Q: A tryptophan in a loop stands out at the site on our target, a DUF3168 domain-containing protein from Lactobacillaceae.

The target is: MASPEEDILSTVKSALKDLTVPSYFEGHKHLPALPYITISLSSVQEQHQLRTKEVIKATLAIDLYIDPAKTGQAYSIGRDMINRLQKVQGKEWWSQYNDYSLRTLQNEINGQPVLRLAFLVDYLIYSIKRGA

The starting nanobody is: QVQLQESGGGLVEAGGSLRLSCLGSGLFLSFKDMGWFRQAPGKEREFVASINRSGSTTNYADSVKGRFTISRDNAKNTVYLQMSSLKPEDTAVYYCAGGTDDFLAVWGQGTQVTVSS

Folding the sequences together gives this model.
Amino acid sequence: MASPEEDILSTVKSALKDLTVPSYFEGHKHLPALPYITISLSSVQEQHQLRTKEVIKATLAIDLYIDPAKTGQAYSIGRDMINRLQKVQGKEWWSQYNDYSLRTLQNEINGQPVLRLAFLVDYLIYSIKRGA
Amino acid sequence: QVQLQESGGGLVEAGGSLRLSCLGSGLFLSFKDMGWFRQAPGKEREFVASINRSGSTTNYADSVKGRFTISRDNAKNTVYLQMSSLKPEDTAVYYCAGGTDDFLAVWGQGTQVTVSS
Repeated sequence: MASPEEDILSTVKSALKDLTVPSYFEGHKHLPALPYITISLSSVQEQHQLRTKEVIKATLAIDLYIDPAKTGQAYSIGRDMINRLQKVQGKEWWSQYNDYSLRTLQNEINGQPVLRLAFLVDYLIYSIKRGA
Repeated sequence: QVQLQESGGGLVEAGGSLRLSCLGSGLFLSFKDMGWFRQAPGKEREFVASINRSGSTTNYADSVKGRFTISRDNAKNTVYLQMSSLKPEDTAVYYCAGGTDDFLAVWGQGTQVTVSS
């Protein structure tokens, strides 16, 4: 039985499988060829609404790394990615997409400039198991 | 595309009853489970009730258990929430939601329920 955090992470990864850009959980041993996406859990916050129920807000860090010369393609891939993530429902726990933010950054990998689209994507996850 | 539309909200006195309906269009039976959620002003959306595809398994929030009943009529592509013994704290916008075996979530637009003292 997956925890709420494991459930949303795995479901997000599954939602991105059909993108032309591969995705990986953060901490991958070998750096893949550009472009690629990384997925990690950035934060978890308890949301207190009623005394008999718990809701958490999970913030996922989802980063697209791409050649800076392909900036237009980067934003197109990012839009497709967000459109898919907005439809995500956890497989084991009821959940709801909340919102996202984006920062565009320039990183270096092996001394080469790399464009990084750094998304933070929020999901509300309820303490309610999906069907049985 | 599947779409969900809620109806049946309104103003009711405390102790009264309302029945909410959620009409689905498209591939309604593709939903693994269906649920009702609610959101009061200034609060986060909260779970109310859920029902599996066959109707054999239901879940309720503690705050509504014994007062609300979820049911579904698959022939009419509809999920119901029968609310009784309503209290002012039940005042909220009520949303219908469905989830497939995949990662697709569908939400309705909501219906207002107001319980007056």

What should I know first?

A: Every structure and binding outcome here is computed, not measured. Numbering runs sequentially along each chain, without an antibody scheme, and all mutations are in the binder. The start, our first working design, has no reliable pose on the target.

Q: Could asparagine 59 to tyrosine, glycine 99 to arginine and leucine 104 to proline weaken the interaction?

A: Yes, the prediction is weaker. Neither version docks convincingly, so contacts cannot say why.

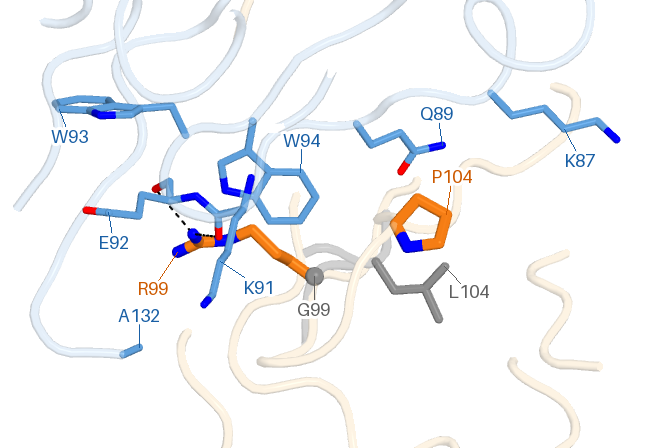
Glycine 99 to arginine and leucine 104 to proline with target Lys87, Gln89 and Trp94 (old side chains gray, new orange, target blue). In every panel, a dashed line is a polar contact in that particular model; some don't hold up in repeat predictions, and the text doesn't count them.

Q: With glycine 99 to lysine, aspartate 102 to asparagine, phenylalanine 103 to tryptophan and alanine 105 to proline, does it hold on as well?

A: No, it is predicted to hold less well. These mutations make the CDR3 loop more positive, but its placement remains uncertain.

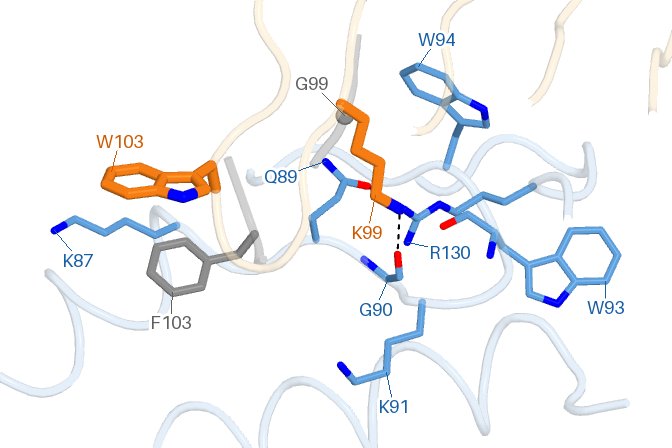
Phenylalanine 103 to tryptophan and glycine 99 to lysine with target Lys91, Trp94 and Arg130.

Q: Comment on whether glycine 35 to glutamate, threonine 57 to arginine and phenylalanine 103 to proline favor binding.

A: They disfavor it in the model, again without a pose to interpret. The start remains the working design.

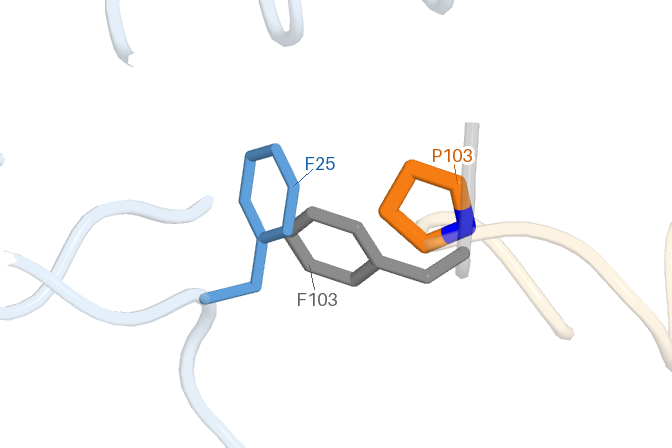
Phenylalanine 103 to proline with target Phe25.

Q: Is binding enhanced by serine 50 to alanine, threonine 57 to serine, threonine 100 to aspartate and alanine 105 to glycine?

A: Yes, predicted binding is greatly enhanced, and all four carry forward. A defined pose appears. In CDR2, Ala50 rests against target Trp94, while Ser57 grazes target Gly131 and Ala132. In CDR3, Asp100 hydrogen-bonds through its backbone to target Arg130, and Gly105 pairs backbone to backbone with target Lys87. Glycine may permit that close approach, though no single mutation can be credited.

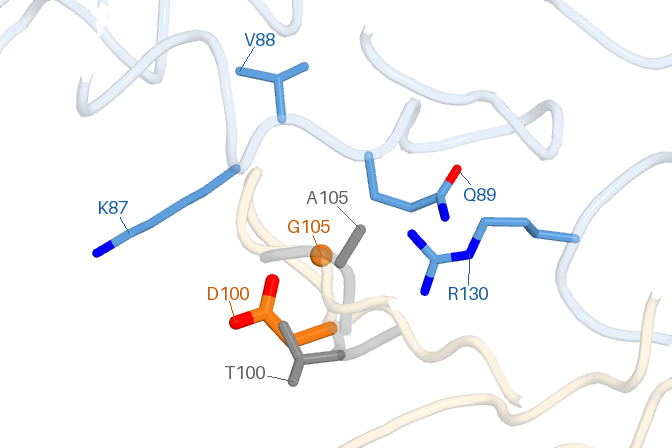
Alanine 105 to glycine and threonine 100 to aspartate with target Lys87 and Arg130.

Q: Do glycine 35 to arginine, isoleucine 51 to leucine, serine 57 to glycine and leucine 104 to phenylalanine leave binding unchanged?

A: No, predicted binding falls sharply and the pose is lost. Gly35 lies beside target Trp94, where arginine may not fit. Ser57 and Leu104 have only light contacts to lose, and Ile51 has no steady one.

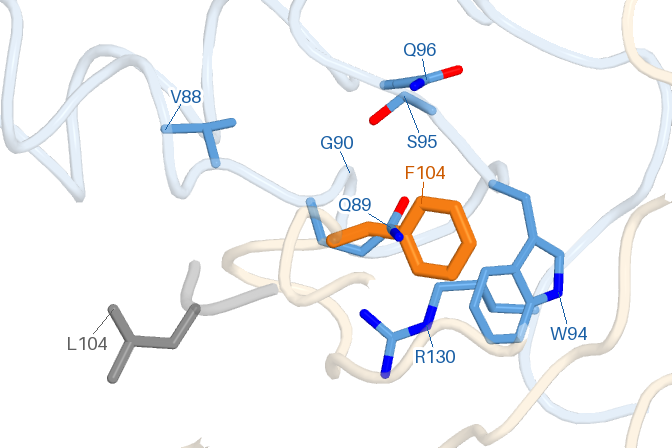
Leucine 104 to phenylalanine with target Val88 and Gln89.

Q: Could phenylalanine 31 to leucine, serine 57 to isoleucine, phenylalanine 103 to glycine and leucine 104 to threonine weaken the interaction?

A: Yes, it likely weakens greatly, with no dependable pose. Phe103 lies against Ser14 and Ala15 on a target helix and pairs backbones with target Gln89. Glycine removes that ring, a plausible cost.

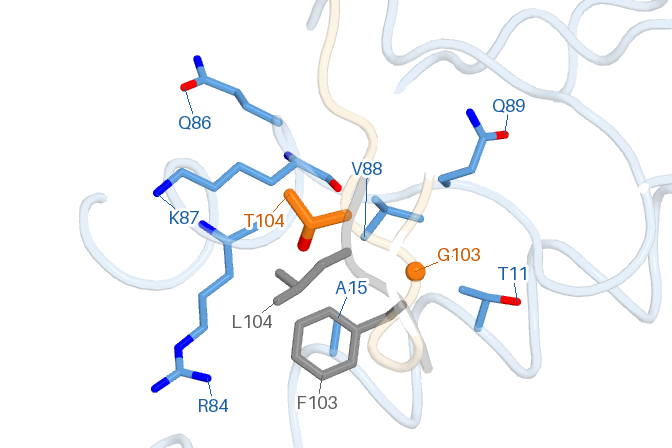
Phenylalanine 103 to glycine and leucine 104 to threonine with target Ala15, Lys87 and Gln89.

Q: With asparagine 52 to aspartate, glycine 98 to aspartate, aspartate 102 to asparagine and glycine 105 to leucine, does it hold on as well?

A: No, far less well in the model, and docking becomes uncertain. Gly98 skims target Gln89 and Trp94, and Gly105 bonds to target Lys87. Side chains at either position may crowd the interface.

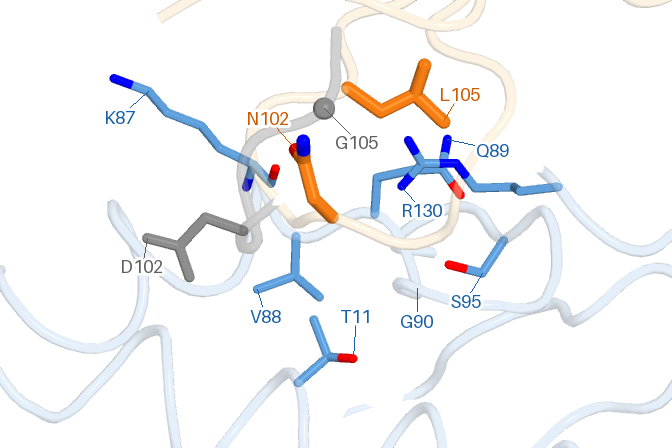
Aspartate 102 to asparagine and glycine 105 to leucine with target Lys87 and Gln89.

Q: Comment on whether methionine 34 to tryptophan favors binding.

A: It favors predicted binding and joins the working design. This CDR1 position only brushes target Trp94 before and after, so the effect seems indirect. Binder Arg45 now packs against target Tyr126, Ala97 against target Trp94, and Trp107 hydrogen-bonds to the backbone of target Ser95. Ala50 loosens from Trp94, while binder Arg53 no longer sits near the like-charged target Arg130.

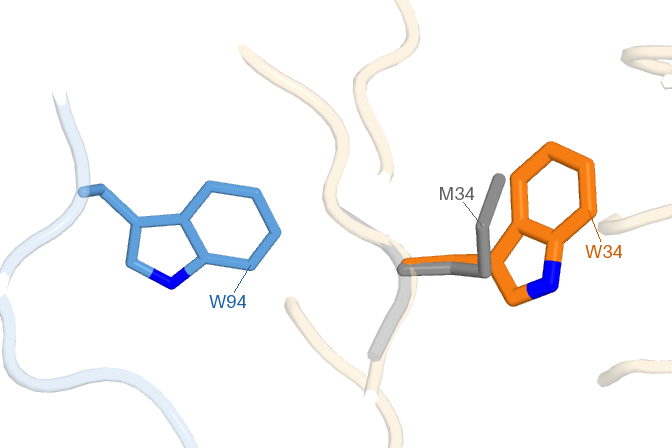
Methionine 34 to tryptophan with target Trp94.

Q: Is binding enhanced by alanine 50 to isoleucine, isoleucine 51 to leucine, alanine 97 to glutamate and glycine 99 to proline?

A: No, predicted binding is greatly diminished, with no settled pose. Glutamate puts a charge where Ala97 meets target Trp94, and proline may distort the backbone that bonds to target Arg130.

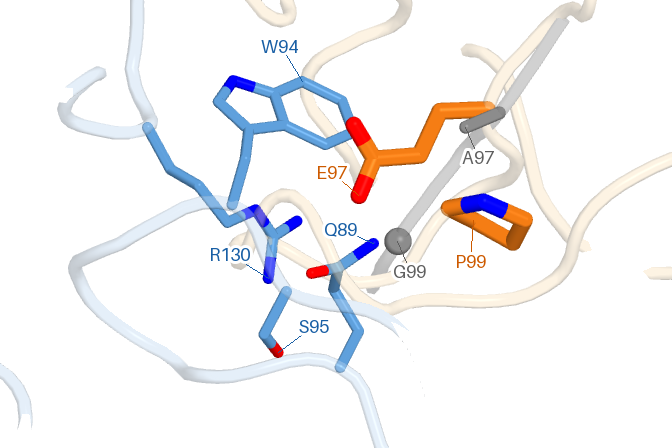
Glycine 99 to proline and alanine 97 to glutamate with target Trp94 and Arg130.

Q: Do lysine 32 to proline, aspartate 33 to leucine and isoleucine 51 to glutamine leave binding unchanged?

A: No, computed binding drops steeply and the pose dissolves. Asp33 in CDR1 packs against target Trp94, forms a salt bridge with target Arg130 and hydrogen-bonds to the backbone of target Gly131. Leucine's side chain can make neither polar link, which probably contributes.

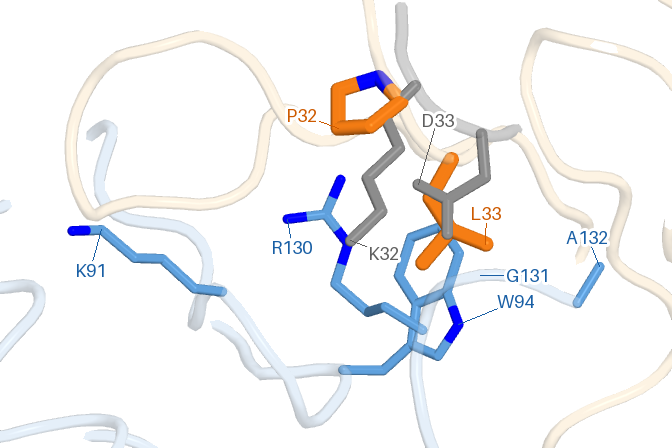
Aspartate 33 to leucine and lysine 32 to proline with target Trp94, Arg130 and Gly131.

Q: Could tryptophan 34 to methionine, alanine 50 to serine, aspartate 100 to threonine and phenylalanine 103 to valine weaken the interaction?

A: Yes, it likely becomes much weaker, with no clear placement. Three mutations undo changes from improved designs, and valine may be too short to reach the target helix as Phe103 does.

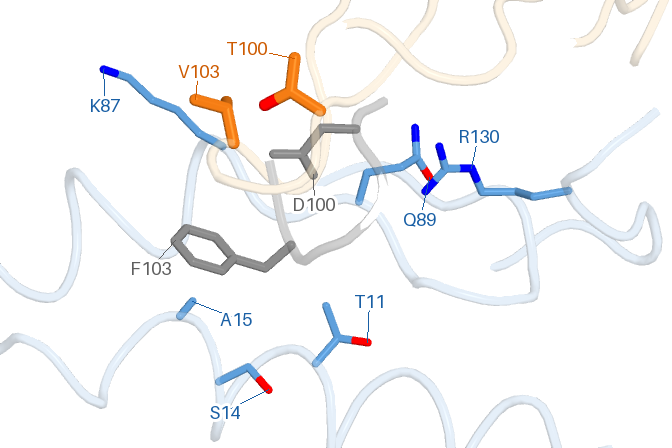
Phenylalanine 103 to valine and aspartate 100 to threonine with target Ser14, Ala15 and Arg130.

Q: With alanine 50 to serine, aspartate 100 to threonine, phenylalanine 103 to glycine and glycine 105 to methionine, does it hold on as well?

A: No, the modelled hold is far weaker and the pose unreliable. Trp34 stays this time, but apparently cannot offset changes at three CDR3 positions that bond to target Arg130, Gln89 and Lys87.

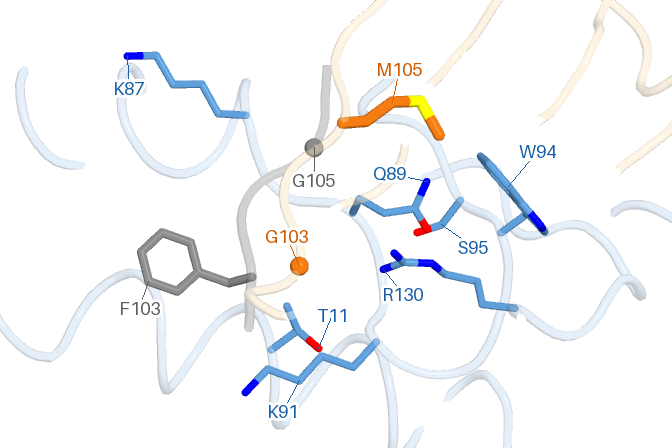
Phenylalanine 103 to glycine and glycine 105 to methionine with target Lys87 and Gln89.

Q: Comment on whether glycine 99 to threonine, aspartate 102 to threonine and phenylalanine 103 to valine favor binding.

A: They strongly disfavor predicted binding, leaving no trustworthy pose. Threonine lacks the charge for Asp102's salt bridge with target Lys91. The Phe103 ring also goes, and Gly99's bond to target Arg130 may suffer.

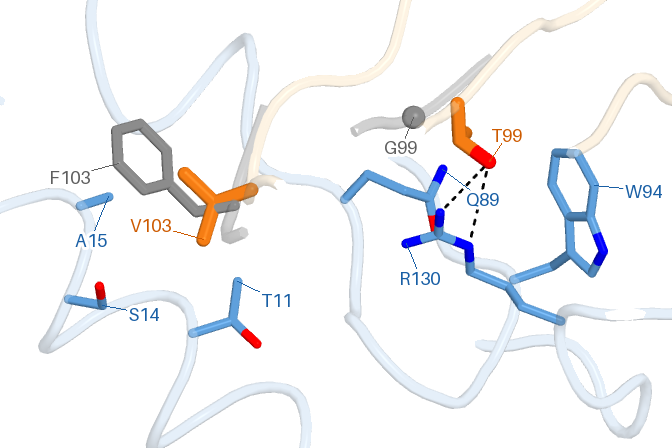
Phenylalanine 103 to valine and glycine 99 to threonine with target Ser14, Ala15 and Arg130.

Q: Is binding enhanced by leucine 104 to phenylalanine alone?

A: No, it is predicted to be much diminished, and the pose is lost. Leu104 only grazes target Lys87 and Gln89, so its contacts do not explain this.

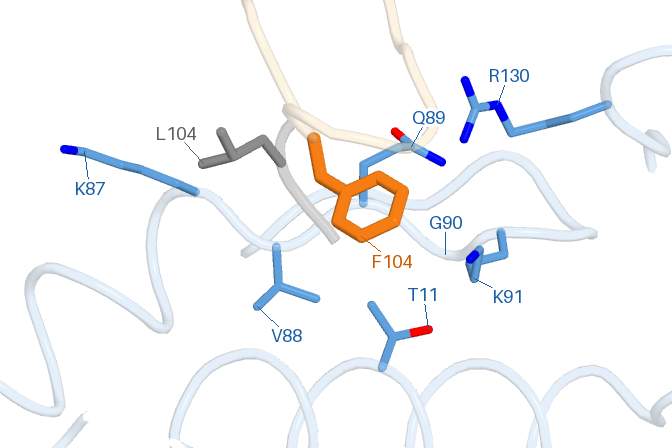
Leucine 104 to phenylalanine with target Lys87 and Gln89.

Q: Do phenylalanine 31 to leucine, serine 57 to threonine and leucine 104 to phenylalanine leave binding unchanged?

A: No, predicted binding goes up, and all three enter the working design. Phe104 now packs against target Lys87, whose long side chain can suit a ring. Position 31 makes no steady contact either way, and Thr57 gives up serine's hydrogen bond to the backbone of target Ala132. Since Phe104 alone fares badly, its value apparently depends on one or both companions, for reasons the contacts do not reveal.

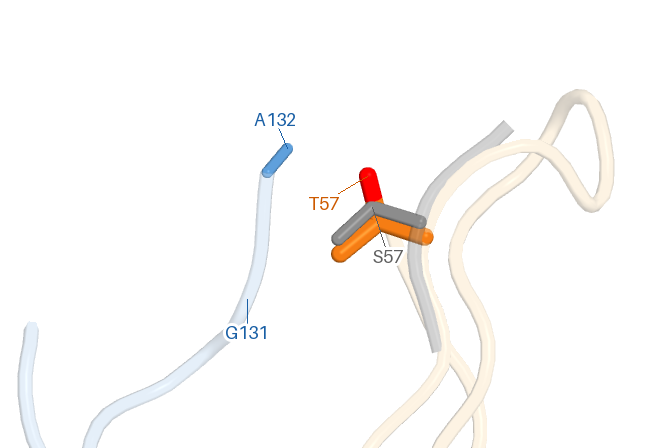
Serine 57 to threonine with target Gly131 and Ala132.

Q: Could asparagine 52 to valine, glycine 99 to leucine, phenylalanine 104 to aspartate and glycine 105 to histidine weaken the interaction?

A: Yes, it likely weakens severely, with no credible pose. Aspartate removes the ring against target Lys87, and both glycines that bond to the target gain bulk, perhaps obstructing those bonds.

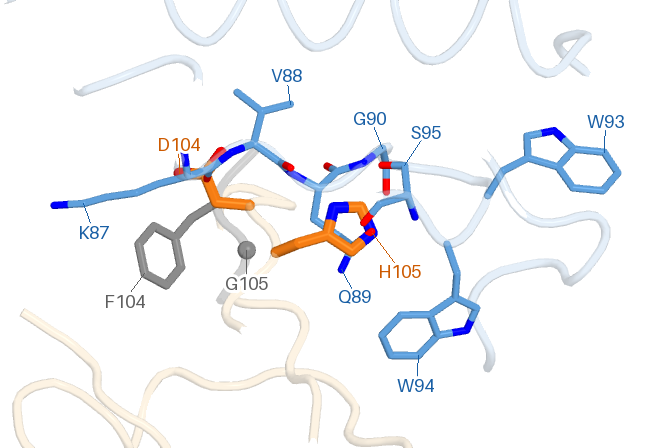
Glycine 105 to histidine and phenylalanine 104 to aspartate with target Lys87 and Gln89.

Q: With lysine 32 to glycine, glycine 35 to proline, phenylalanine 104 to leucine and glycine 105 to aspartate, does it hold on as well?

A: No, it is expected to hold far less well, and docking is again uncertain. Both contacts with target Lys87 are at risk, and proline may disturb the binder's strand beside target Trp94.

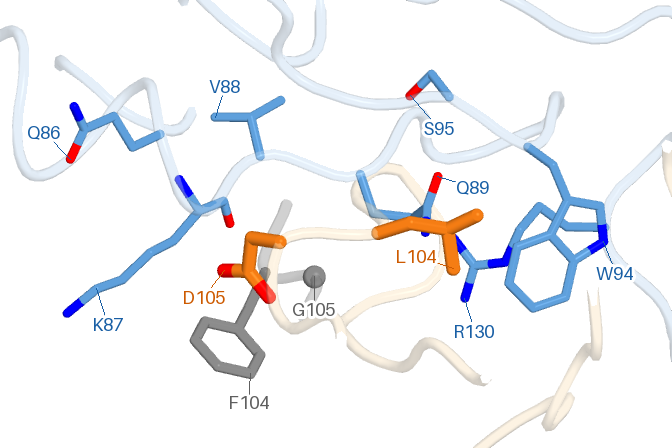
Phenylalanine 104 to leucine and glycine 105 to aspartate with target Lys87 and Trp94.

Q: Which design is best overall?

A: The one from round 15, predicted to bind far better than the start, with a confident interface: QVQLQESGGGLVEAGGSLRLSCLGSGLFLSLKDWGWFRQAPGKEREFVAAINRSGSTTNYADSVKGRFTISRDNAKNTVYLQMSSLKPEDTAVYYCAGGDDDFFGVWGQGTQVTVSS

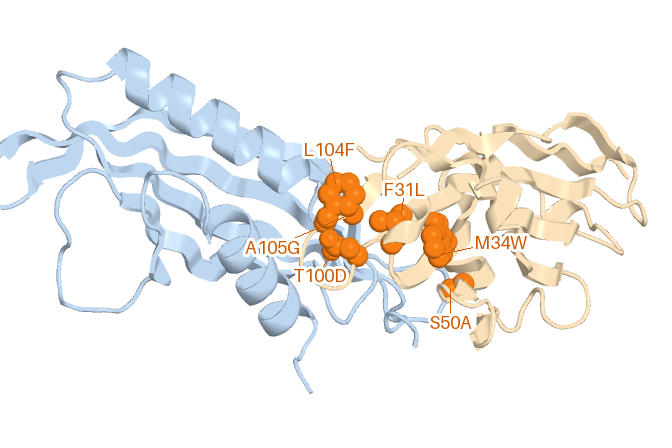
The whole final complex, target pale blue and binder pale orange, with side chains that differ from the start as orange spheres.

Q: What does this target want from a binder?

A: The predictions favor acidic Asp33 and Asp102 facing target Arg130 and Lys91, and aromatic Phe103 against the target helix. They favor glycines at 99 and 105, in a CDR3 whose backbone bonds to target Arg130, Gln89 and Lys87. Tryptophan helps at 34, while phenylalanine at 104 helps only in combination.

The binder's framework supplies more rings: Phe37 against target Trp94 and Tyr126, Phe47 against target Ile128, and Trp107 against target Gln96 and Tyr126. Small residues at 35, 50 and 97 appear to leave room for target Trp94.

The predictions argue against crowding those small positions, neutralizing the two aspartates or shrinking Phe103, though all that evidence comes from mutations made in groups.